Designing an antibody Fv against a streptococcal conjugative transposon membrane protein

The target, a Streptococcus conjugative transposon membrane protein or one domain of it: MQLFQQIVTYLGAAGTMIGLFGVWMGWQDFSAGKINENAMQQSKGQTAMIYGGLTAAVSAGIATAIVTQMNALGL

The starting antibody variable domains: VH: QVQLKQSGPGLVQPSQSLSITCTVSGFSLTDYLMHWVRQSPGKGLEWLGVIWATGKTAYNTPFTSRLSINKDNSKSQVFFKMNSLQSNDTAIYYCARTLSPSELALGYWGQGTLVTVSA VL: DILLTQSPVILSVSPGERVSFSCRASQSVVQLLHWYQQRTNGSPRLLIKYASTLVDGIPSRFSGSGSGTDFTLSINSVESEDIADYYCQQQYAPPYTFGAGTKLELK

Backbone model:
């Protein structure tokens, strides 16, 4: 059972990193859009940052929730 | 309202057994986890074990050979028994309940039972 | 076993100051880290569950943050009733260990 908890923790960390990479790439688009006065590129960057951030937060929260339920049930 | 009341002897001689009863009210032991934690000057707060609503137990590794946690759901009582006490087992022993059936945090604590192991 | 290291051992502050308590885990506990207060001669009292969620009935001057290995409990403006020992506990994996505690005292 500790192996399953470790797997869940690693998957949560991977999802968090994927989300944060999305935030980084979105910032690049936003910054370039500002420099080039390109509103569509700015919007694309903002959307990427928002969903990248949500992906990171949800990934971390899901890992905690799964481990909590396993421990509450005695698995 | 939720109450956890502890009883049991406070003075124990070396090598004897400790028995503490945690009598609960305001909830059913069929729904909640119950933990045991002790507090000593040497080691601070130390988790001892847990009994799940199903009656399954888990114990902290140093105590697996001498600790037994049981319960009687109809009497609303959880029983803590520890054998072969030594002077370093002198501590305040607590029973504790989780906040809810699906949560792990220990929201309700007994008043504590001071156990002194005399020579 | 997951070791929780609390620092500092003692915090001395004046009323109204902001204080922070540190708890560091030897491995990731995700957000399964709880904070307890214990006043002299009292039983532990749960303050913060799951790293950052304030427990009902606890004053809003208490807050928690962190995830993984580094966690912080903060009191925005210390009051005299906050003089106590503060403990973190992980419930990621048995044994569900506690930190050694941080004592909060007034100057």
């Amino acid at each position: 059972m500790q192996l399953f908890q470790q797997i869940v923790t690693y998957l949560g960390a991977a999802g968090t990193m994927i989300g944060l990479f999305g935030v980084w790439m979105g910032w690049q688009d936003f910054s370039a859009g500002k420099i080039n006065e390109n509103a569509m590129q700015q919007s694309k960057g903002q959307t990427a940052m928002i969903y990248g951030g949500l992906t990171a937060a949800v990934s971390a929260g899901i890992a905690t929730a799964i481990v909590t339920q396993m421990n509450a049930l005695g698995l | 309202q939720v109450q956890l009341k502890q009883s049991g002897p406070g003075l124990v001689q070396p090598s004897q057994s400790l028995s503490i009863t945690c009598t609960v009210s305001g909830f059913s032991l069929t729904d909640y986890l119950m933990h045991w934690v002790r507090q000593s000057p040497g080691k601070g707060l130390e988790w001892l074990g847990v009994i799940w609503a199903t009656g399954k137990t888990a114990y902290n590794t140093p105590f697996t050979s001498r600790l037994s946690i049981n319960k009687d759901n109809s009497k609303s009582q959880v029983f803590f028994k520890m054998n072969s006490l030594q002077s370093n087992d002198t501590a305040i022993y607590y029973c504790a309940r989780t906040l809810s059936p699906s949560e792990l945090a220990l929201g309700y604590w007994g008043q504590g039972t001071l156990v002194t192991v005399s020579a | 076993d997951i070791l929780l290291t609390q620092s500092p051992v003692i915090l001395s502050v004046s009323p109204g100051e902001r204080v922070s308590f540190s708890c560091r885990a030897s491995q990731s506990v995700v957000q399964l880290l709880h904070w307890y207060q214990q006043r002299t001669n009292g039983s532990p009292r749960l303050l913060i569950k799951y790293a950052s969620t304030l427990v009902d009935g606890i004053p809003s001057r208490f807050s928690g943050s962190g995830s993984g290995t580094d966690f912080t409990l903060s009191i925005n403006s210390v009051e005299s009733e906050d003089i106590a020992d503060y403990y973190c506990q992980q419930q990621y994996a048995p044994p569900y260990t506690f930190g050694a505690g941080t004592k909060l005292e007034l100057k």

The site combines two largely helical stretches of the target, Q2 to T16 and A60 to L75, which offer small, nonpolar and uncharged polar side chains. All structures and binding outcomes here are computed by a prediction model, not measured at the bench.

H: and L: mark the binder's heavy and light chains, each numbered sequentially, and unprefixed residues belong to the target. Each candidate is built on and compared with the template, the best design so far. At first this is the starting antibody, which has no reliable placement on the target.

Candidate 1. The replacements H:W52Y, H:S102D, L:Q31L and L:Y92A span four binding loops, and the old residues have no known contacts. Predicted binding is essentially unchanged. The antibody's position remains uncertain, so little can be learned about any one side chain, and the template stays.

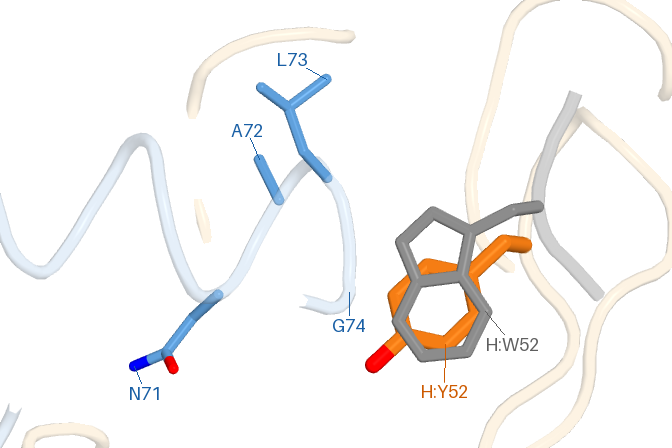
H:W52Y near target residues N71, A72, L73 and G74, with the old side chain gray, the new one orange and the target blue. Each close-up shows one of several predicted models, with close polar atoms joined by dashes; the description keeps to bonds found in a majority of the models.

Candidate 2. H:L104S in CDR-H3 comes with L:S28D, L:Y92L and L:Y96Q, again at positions without established partners. Computed binding goes down, and the set is dropped. Three replacements add polarity or charge, which may suit this site poorly, but no dependable pose is available to support that idea.

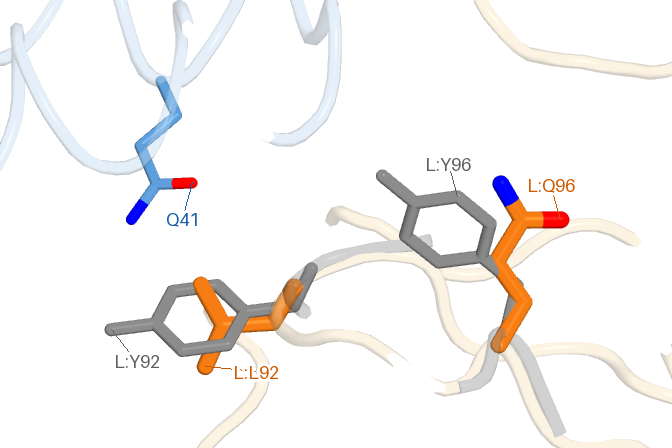
L:Y92L and L:Y96Q with target Q41, the old binder laid onto the new pose.

Candidate 3. L:S28W swaps a small CDR-L1 serine, whose contacts are unknown, for a large aromatic ring. The replacement is predicted to be harmless, with no clear benefit. The tryptophan lies against T9, G12 and A13, where short side chains leave room for a flat ring, yet this does not translate into an advantage. The template keeps serine.

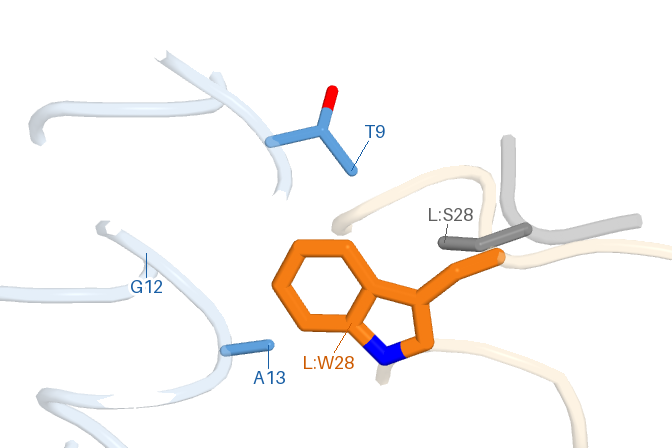
L:S28W beside target T9, G12 and A13.

Candidate 4. L:V30L in CDR-L1 accompanies L:Q91H, L:Y92A and L:A93M in CDR-L3. None of the old residues has a defined contact. Predicted affinity is about the same, and nothing is carried forward. The pose is still unresolved, and a neutral group can conceal opposing effects.

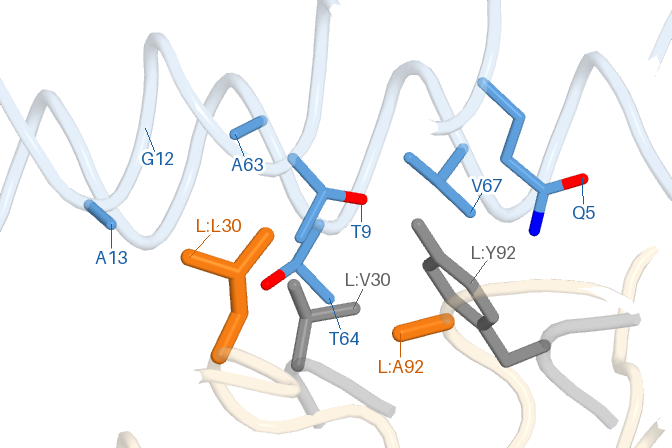
L:Y92A and L:V30L with target residues including Q5, T9, A63 and V67.

Candidate 5. L:L32I alters a CDR-L1 leucine with no assigned partner, moving its branch point closer to the backbone. The candidate outperforms the template in silico and takes its place. The complex now has a credible pose, with L:I32 resting on V67. Because leucine and isoleucine are equal in size and similarly hydrophobic, shape is the likely explanation.

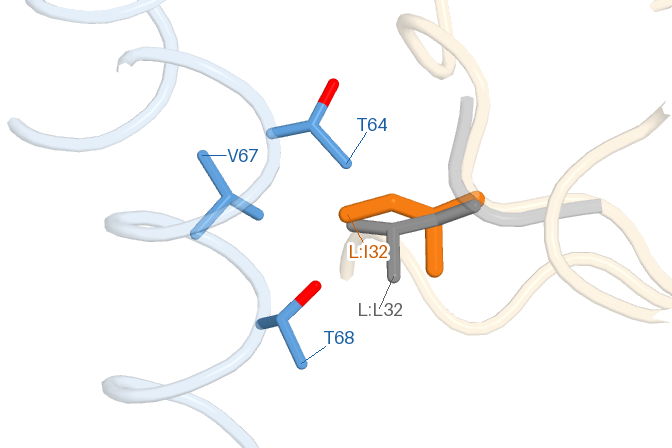
L:L32I beside target T64, V67 and T68.

Candidate 6. H:K56S shortens a CDR-H2 lysine that hydrogen-bonds to the backbone of G74, near the target's C terminus. Predicted binding is reduced, so lysine stays. The model no longer places the antibody with confidence. Serine probably cannot reach the backbone that the long, flexible lysine engages.

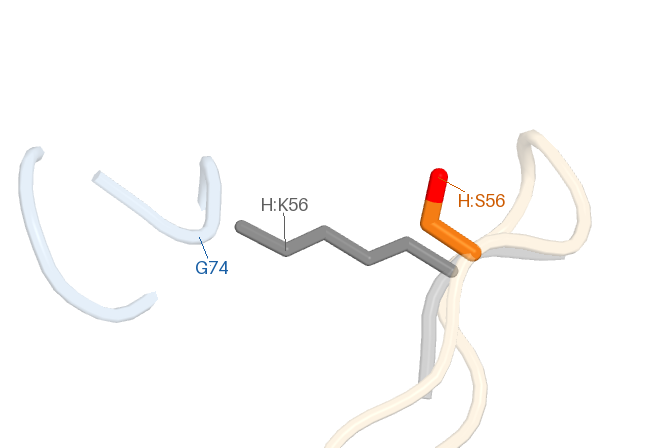
H:K56S near target G74.

Candidate 7. The replacements are L:Q27L, L:V30N, L:Y92R and L:Y96M. In the template, L:Q27 has no lasting contact and L:V30 sits against T9 and T64. L:Y92 hydrogen-bonds to Q5, T9 and N71 and leans on V67, while L:Y96 both touches and hydrogen-bonds to N71. Predicted affinity is far lower, and the set is discarded. The defined pose disappears, plausibly because three contacting residues change chemistry at once, though none can be singled out.

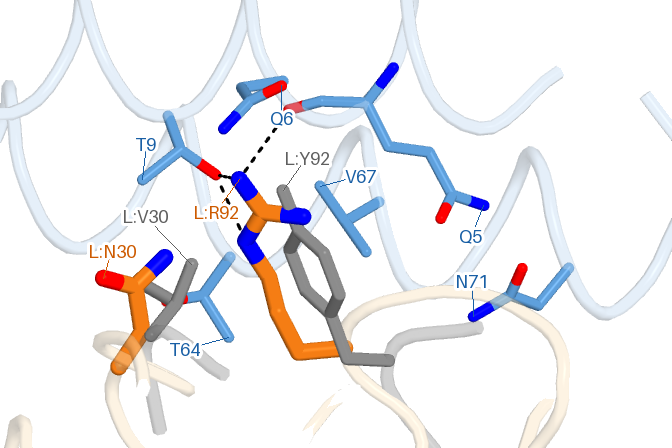
L:Y92R and L:V30N among target Q5, Q6, T9, T64, V67 and N71.

Candidate 8. L:V30L, this time alone, adds one carbon to the valine touching T9 and T64. Computed binding goes up, making this the template. Leucine keeps T9 and trades T64 for A63 and V67. Meanwhile L:I32 picks up T64, and L:Y92 gains a hydrogen bond to the Q6 backbone. The extra reach seems to fill the nonpolar space between the two helices more snugly.

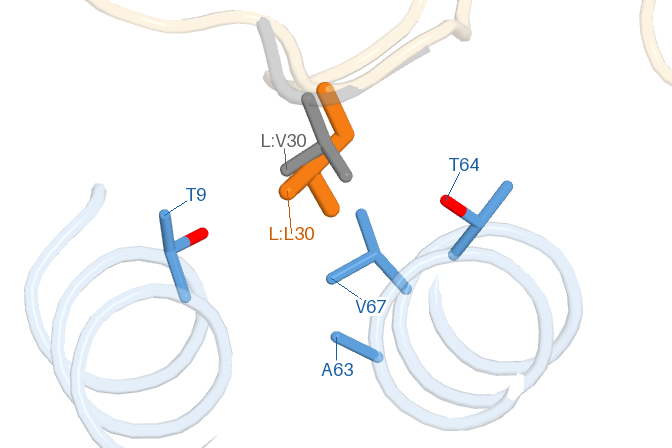
L:V30L among target T9, A63, T64 and V67.

Candidate 9. L:Q31L, L:Y92Q, L:A93K and L:Y96T arrive together. L:Q31 only grazes T64, L:Y92 engages Q5, Q6, T9, V67 and N71, L:A93 rests on Q2, and L:Y96 holds N71. The candidate underperforms in silico and is set aside. L:L31 settles against A60 and T64, but L:Q92 retains only hydrogen bonds, and L:K93 and L:T96 find no stable partner. H:L33 also loses A72. The losses along CDR-L3 may outweigh the gain in CDR-L1.

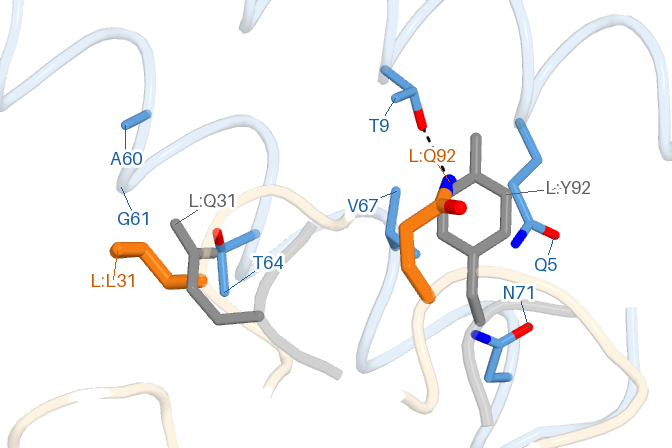
L:Y92Q and L:Q31L with target residues including Q5, T9, A60, T64 and N71.

Candidate 10. H:K56H, L:L30N, L:Y92I and L:A93Q alter, respectively, the link to G74, the leucine between the helices, the tyrosine spanning Q5 to N71 and the alanine on Q2. Predicted binding is sharply reduced, and the template stands. No trustworthy pose survives. As in candidate 7, a polar asparagine replaces a hydrophobic residue at L:30, which makes it a suspect, although losing H:K56 was costly by itself in candidate 6.

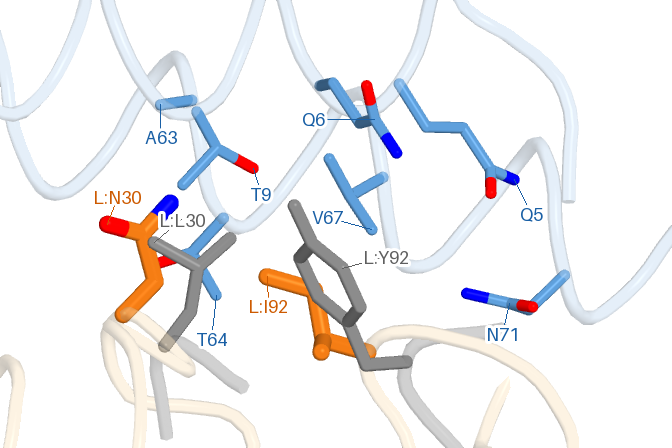
L:Y92I and L:L30N with target residues including Q5, T9, A63, V67 and N71.

Candidate 11. L:I32T puts a hydroxyl on the branched residue contacting T64 and V67, while L:Y92L removes the ring and hydroxyl that reach Q5, Q6, T9 and V67. Predicted affinity holds roughly level, so neither is adopted. L:T32 merely brushes T64 and T68, and L:L92 keeps V67 and its backbone bond to N71. New contacts from L:L30 and L:Q31 to T64, and from L:Q31 to A60, may offset losses there and in the heavy chain. The tyrosine appears less necessary than its many contacts suggest.

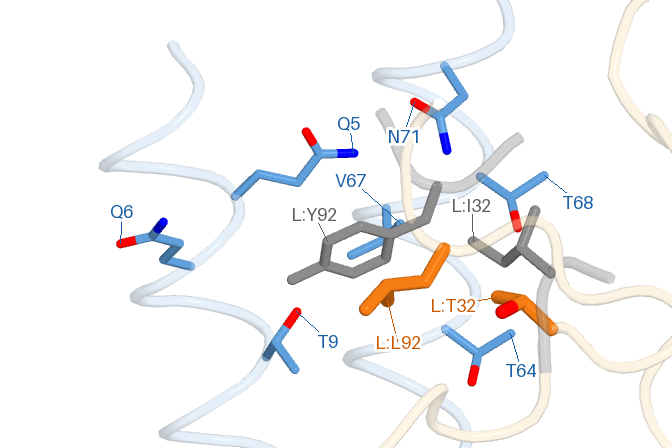
L:Y92L and L:I32T with target residues including T9, T64, V67, T68 and N71.

Candidate 12. The replacements are L:S28G, L:L30Y, L:Y50L and L:Y96F. L:S28 skims T9, L:L30 touches T9, A63 and V67, L:Y50 in CDR-L2 covers T68, and L:Y96 hydrogen-bonds to N71. The combination is predicted to be harmful and is not kept. L:G28 makes no lasting contact, and L:Y30 reaches A60 and T64 but gives up V67. L:L50 hardly meets the helix, while L:F96 still touches N71 but lacks the hydroxyl for bonding. Any of these losses could contribute.

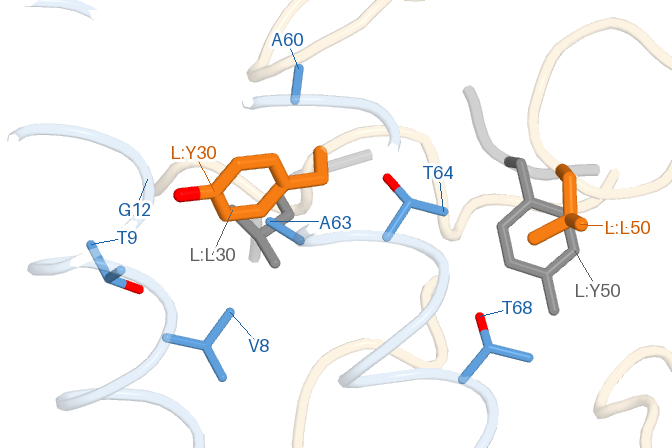
L:L30Y and L:Y50L with target residues including T9, A60, A63, T64 and T68.

Candidate 13. H:A105G joins L:S28W, L:Y92V and L:P94R. H:A105 has no regular partner, L:S28 skims T9, L:Y92 has its broad network, and L:P94 lightly touches Q2, Q5 and N71. Predicted affinity is higher, and all four enter the template. L:W28 spreads over A13, T16 and M17, while L:V92 keeps only backbone bonds to Q5 and N71. H:G105 and L:R94 contribute little direct contact. L:Y50 gains T64 and a hydrogen bond to T68, although L:Y96 releases N71 and L:A93 leaves Q2. The tryptophan's added surface may help, but it was neutral alone in candidate 3, so credit belongs to the group.

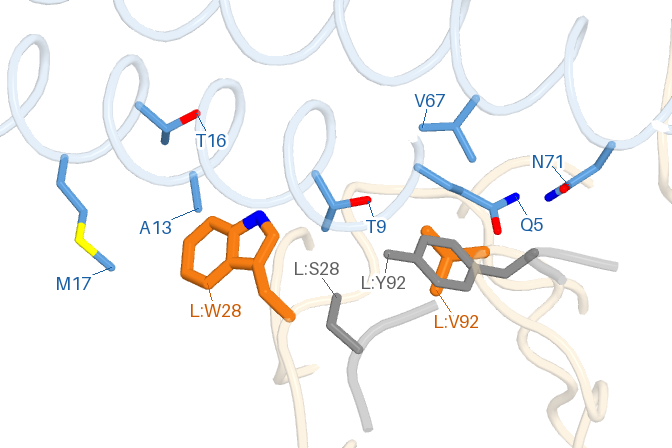
L:Y92V and L:S28W with target residues including Q5, A13, T16, M17 and N71.

Candidate 14. H:S102D changes a CDR-H3 serine whose backbone bonds to Q69, and L:A93M lengthens an alanine that just reaches Q5. Predicted binding is improved, and both are carried forward. L:M93 lies across Q2, Q5 and Q6, and L:R94 closes onto Q2. H:D102 only brushes T68 and Q69, L:W28 loses M17, and L:V92 loses its bond to Q5. Flexible methionine covering the glutamines' carbon chains is a plausible source of the gain, though the two replacements are not separated.

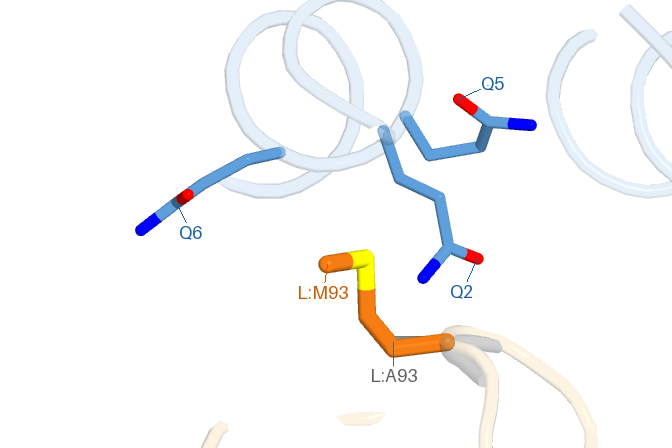
L:A93M beside target Q2, Q5 and Q6.

Candidate 15. L:V92I adds one carbon to a valine that engages N71 only through its backbone. Computed binding goes down, so valine stays. Isoleucine keeps that bond and reaches T9, and L:Q31 and L:Y96 gain hydrogen bonds to T64 and N71. However, L:L30 loses V67 and L:M93 loses Q5. The added bulk may displace well-seated neighbors in this template, since earlier ones accommodate larger residues here.

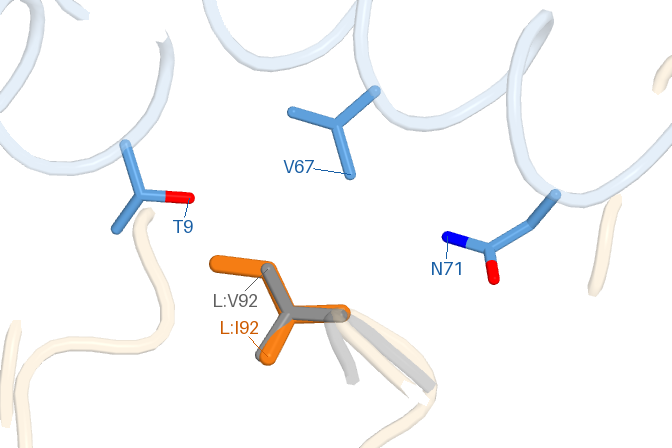
L:V92I near target T9, V67 and N71.

The best design overall is candidate 14: VH: QVQLKQSGPGLVQPSQSLSITCTVSGFSLTDYLMHWVRQSPGKGLEWLGVIWATGKTAYNTPFTSRLSINKDNSKSQVFFKMNSLQSNDTAIYYCARTLSPDELGLGYWGQGTLVTVSA VL: DILLTQSPVILSVSPGERVSFSCRASQWVLQILHWYQQRTNGSPRLLIKYASTLVDGIPSRFSGSGSGTDFTLSINSVESEDIADYYCQQQVMRPYTFGAGTKLELK

It carries H:S102D, H:A105G, L:S28W, L:V30L, L:L32I, L:Y92V, L:A93M and L:P94R. Its predicted binding is far better than that of the start, although confidence in the modelled interface is only moderate.

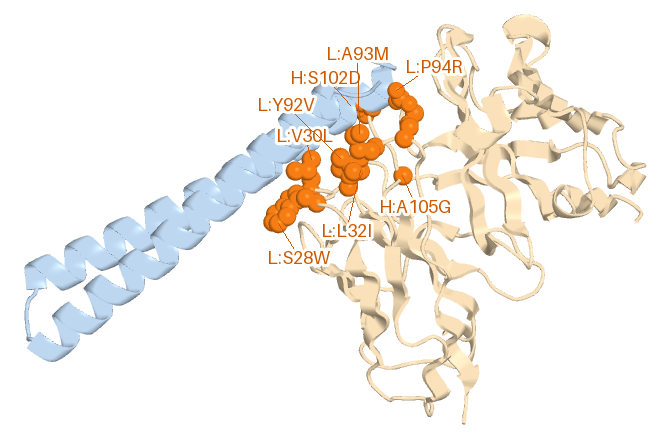
The whole final complex, with the target pale blue, the binder pale orange and side chains that differ from the start as orange spheres.

The predictions favor a light chain that bridges the target's two helices. The clearest preferences are for branched hydrophobic residues: leucine at L:30 against T9, A63 and V67, and isoleucine at L:32 against T64 and V67. Tryptophan at L:28 over T9, A13 and T16, and methionine at L:93 across Q2, Q5 and Q6, extend this surface, though each improves the prediction only as part of a group. In that setting, compact valine is preferred to isoleucine at L:92.

Hydrogen bonds surround these contacts. The backbones of L:Q91 and L:V92 engage N71, those of L:Q31 and L:R94 engage T64 and Q2, and L:Y50 bonds to T68. In the heavy chain, H:L33, H:W52 and H:L104 supply nonpolar cover from T68 to G74, with H:W52 also bonding to the target backbone and the long H:K56 reaching G74.

The predictions argue against shortening H:K56 and, less directly because the evidence comes from grouped replacements, against asparagine or tyrosine at L:30 and removing the tyrosines at L:50 and L:96. They also disfavor adding bulk for a new contact when it costs neighboring residues their own.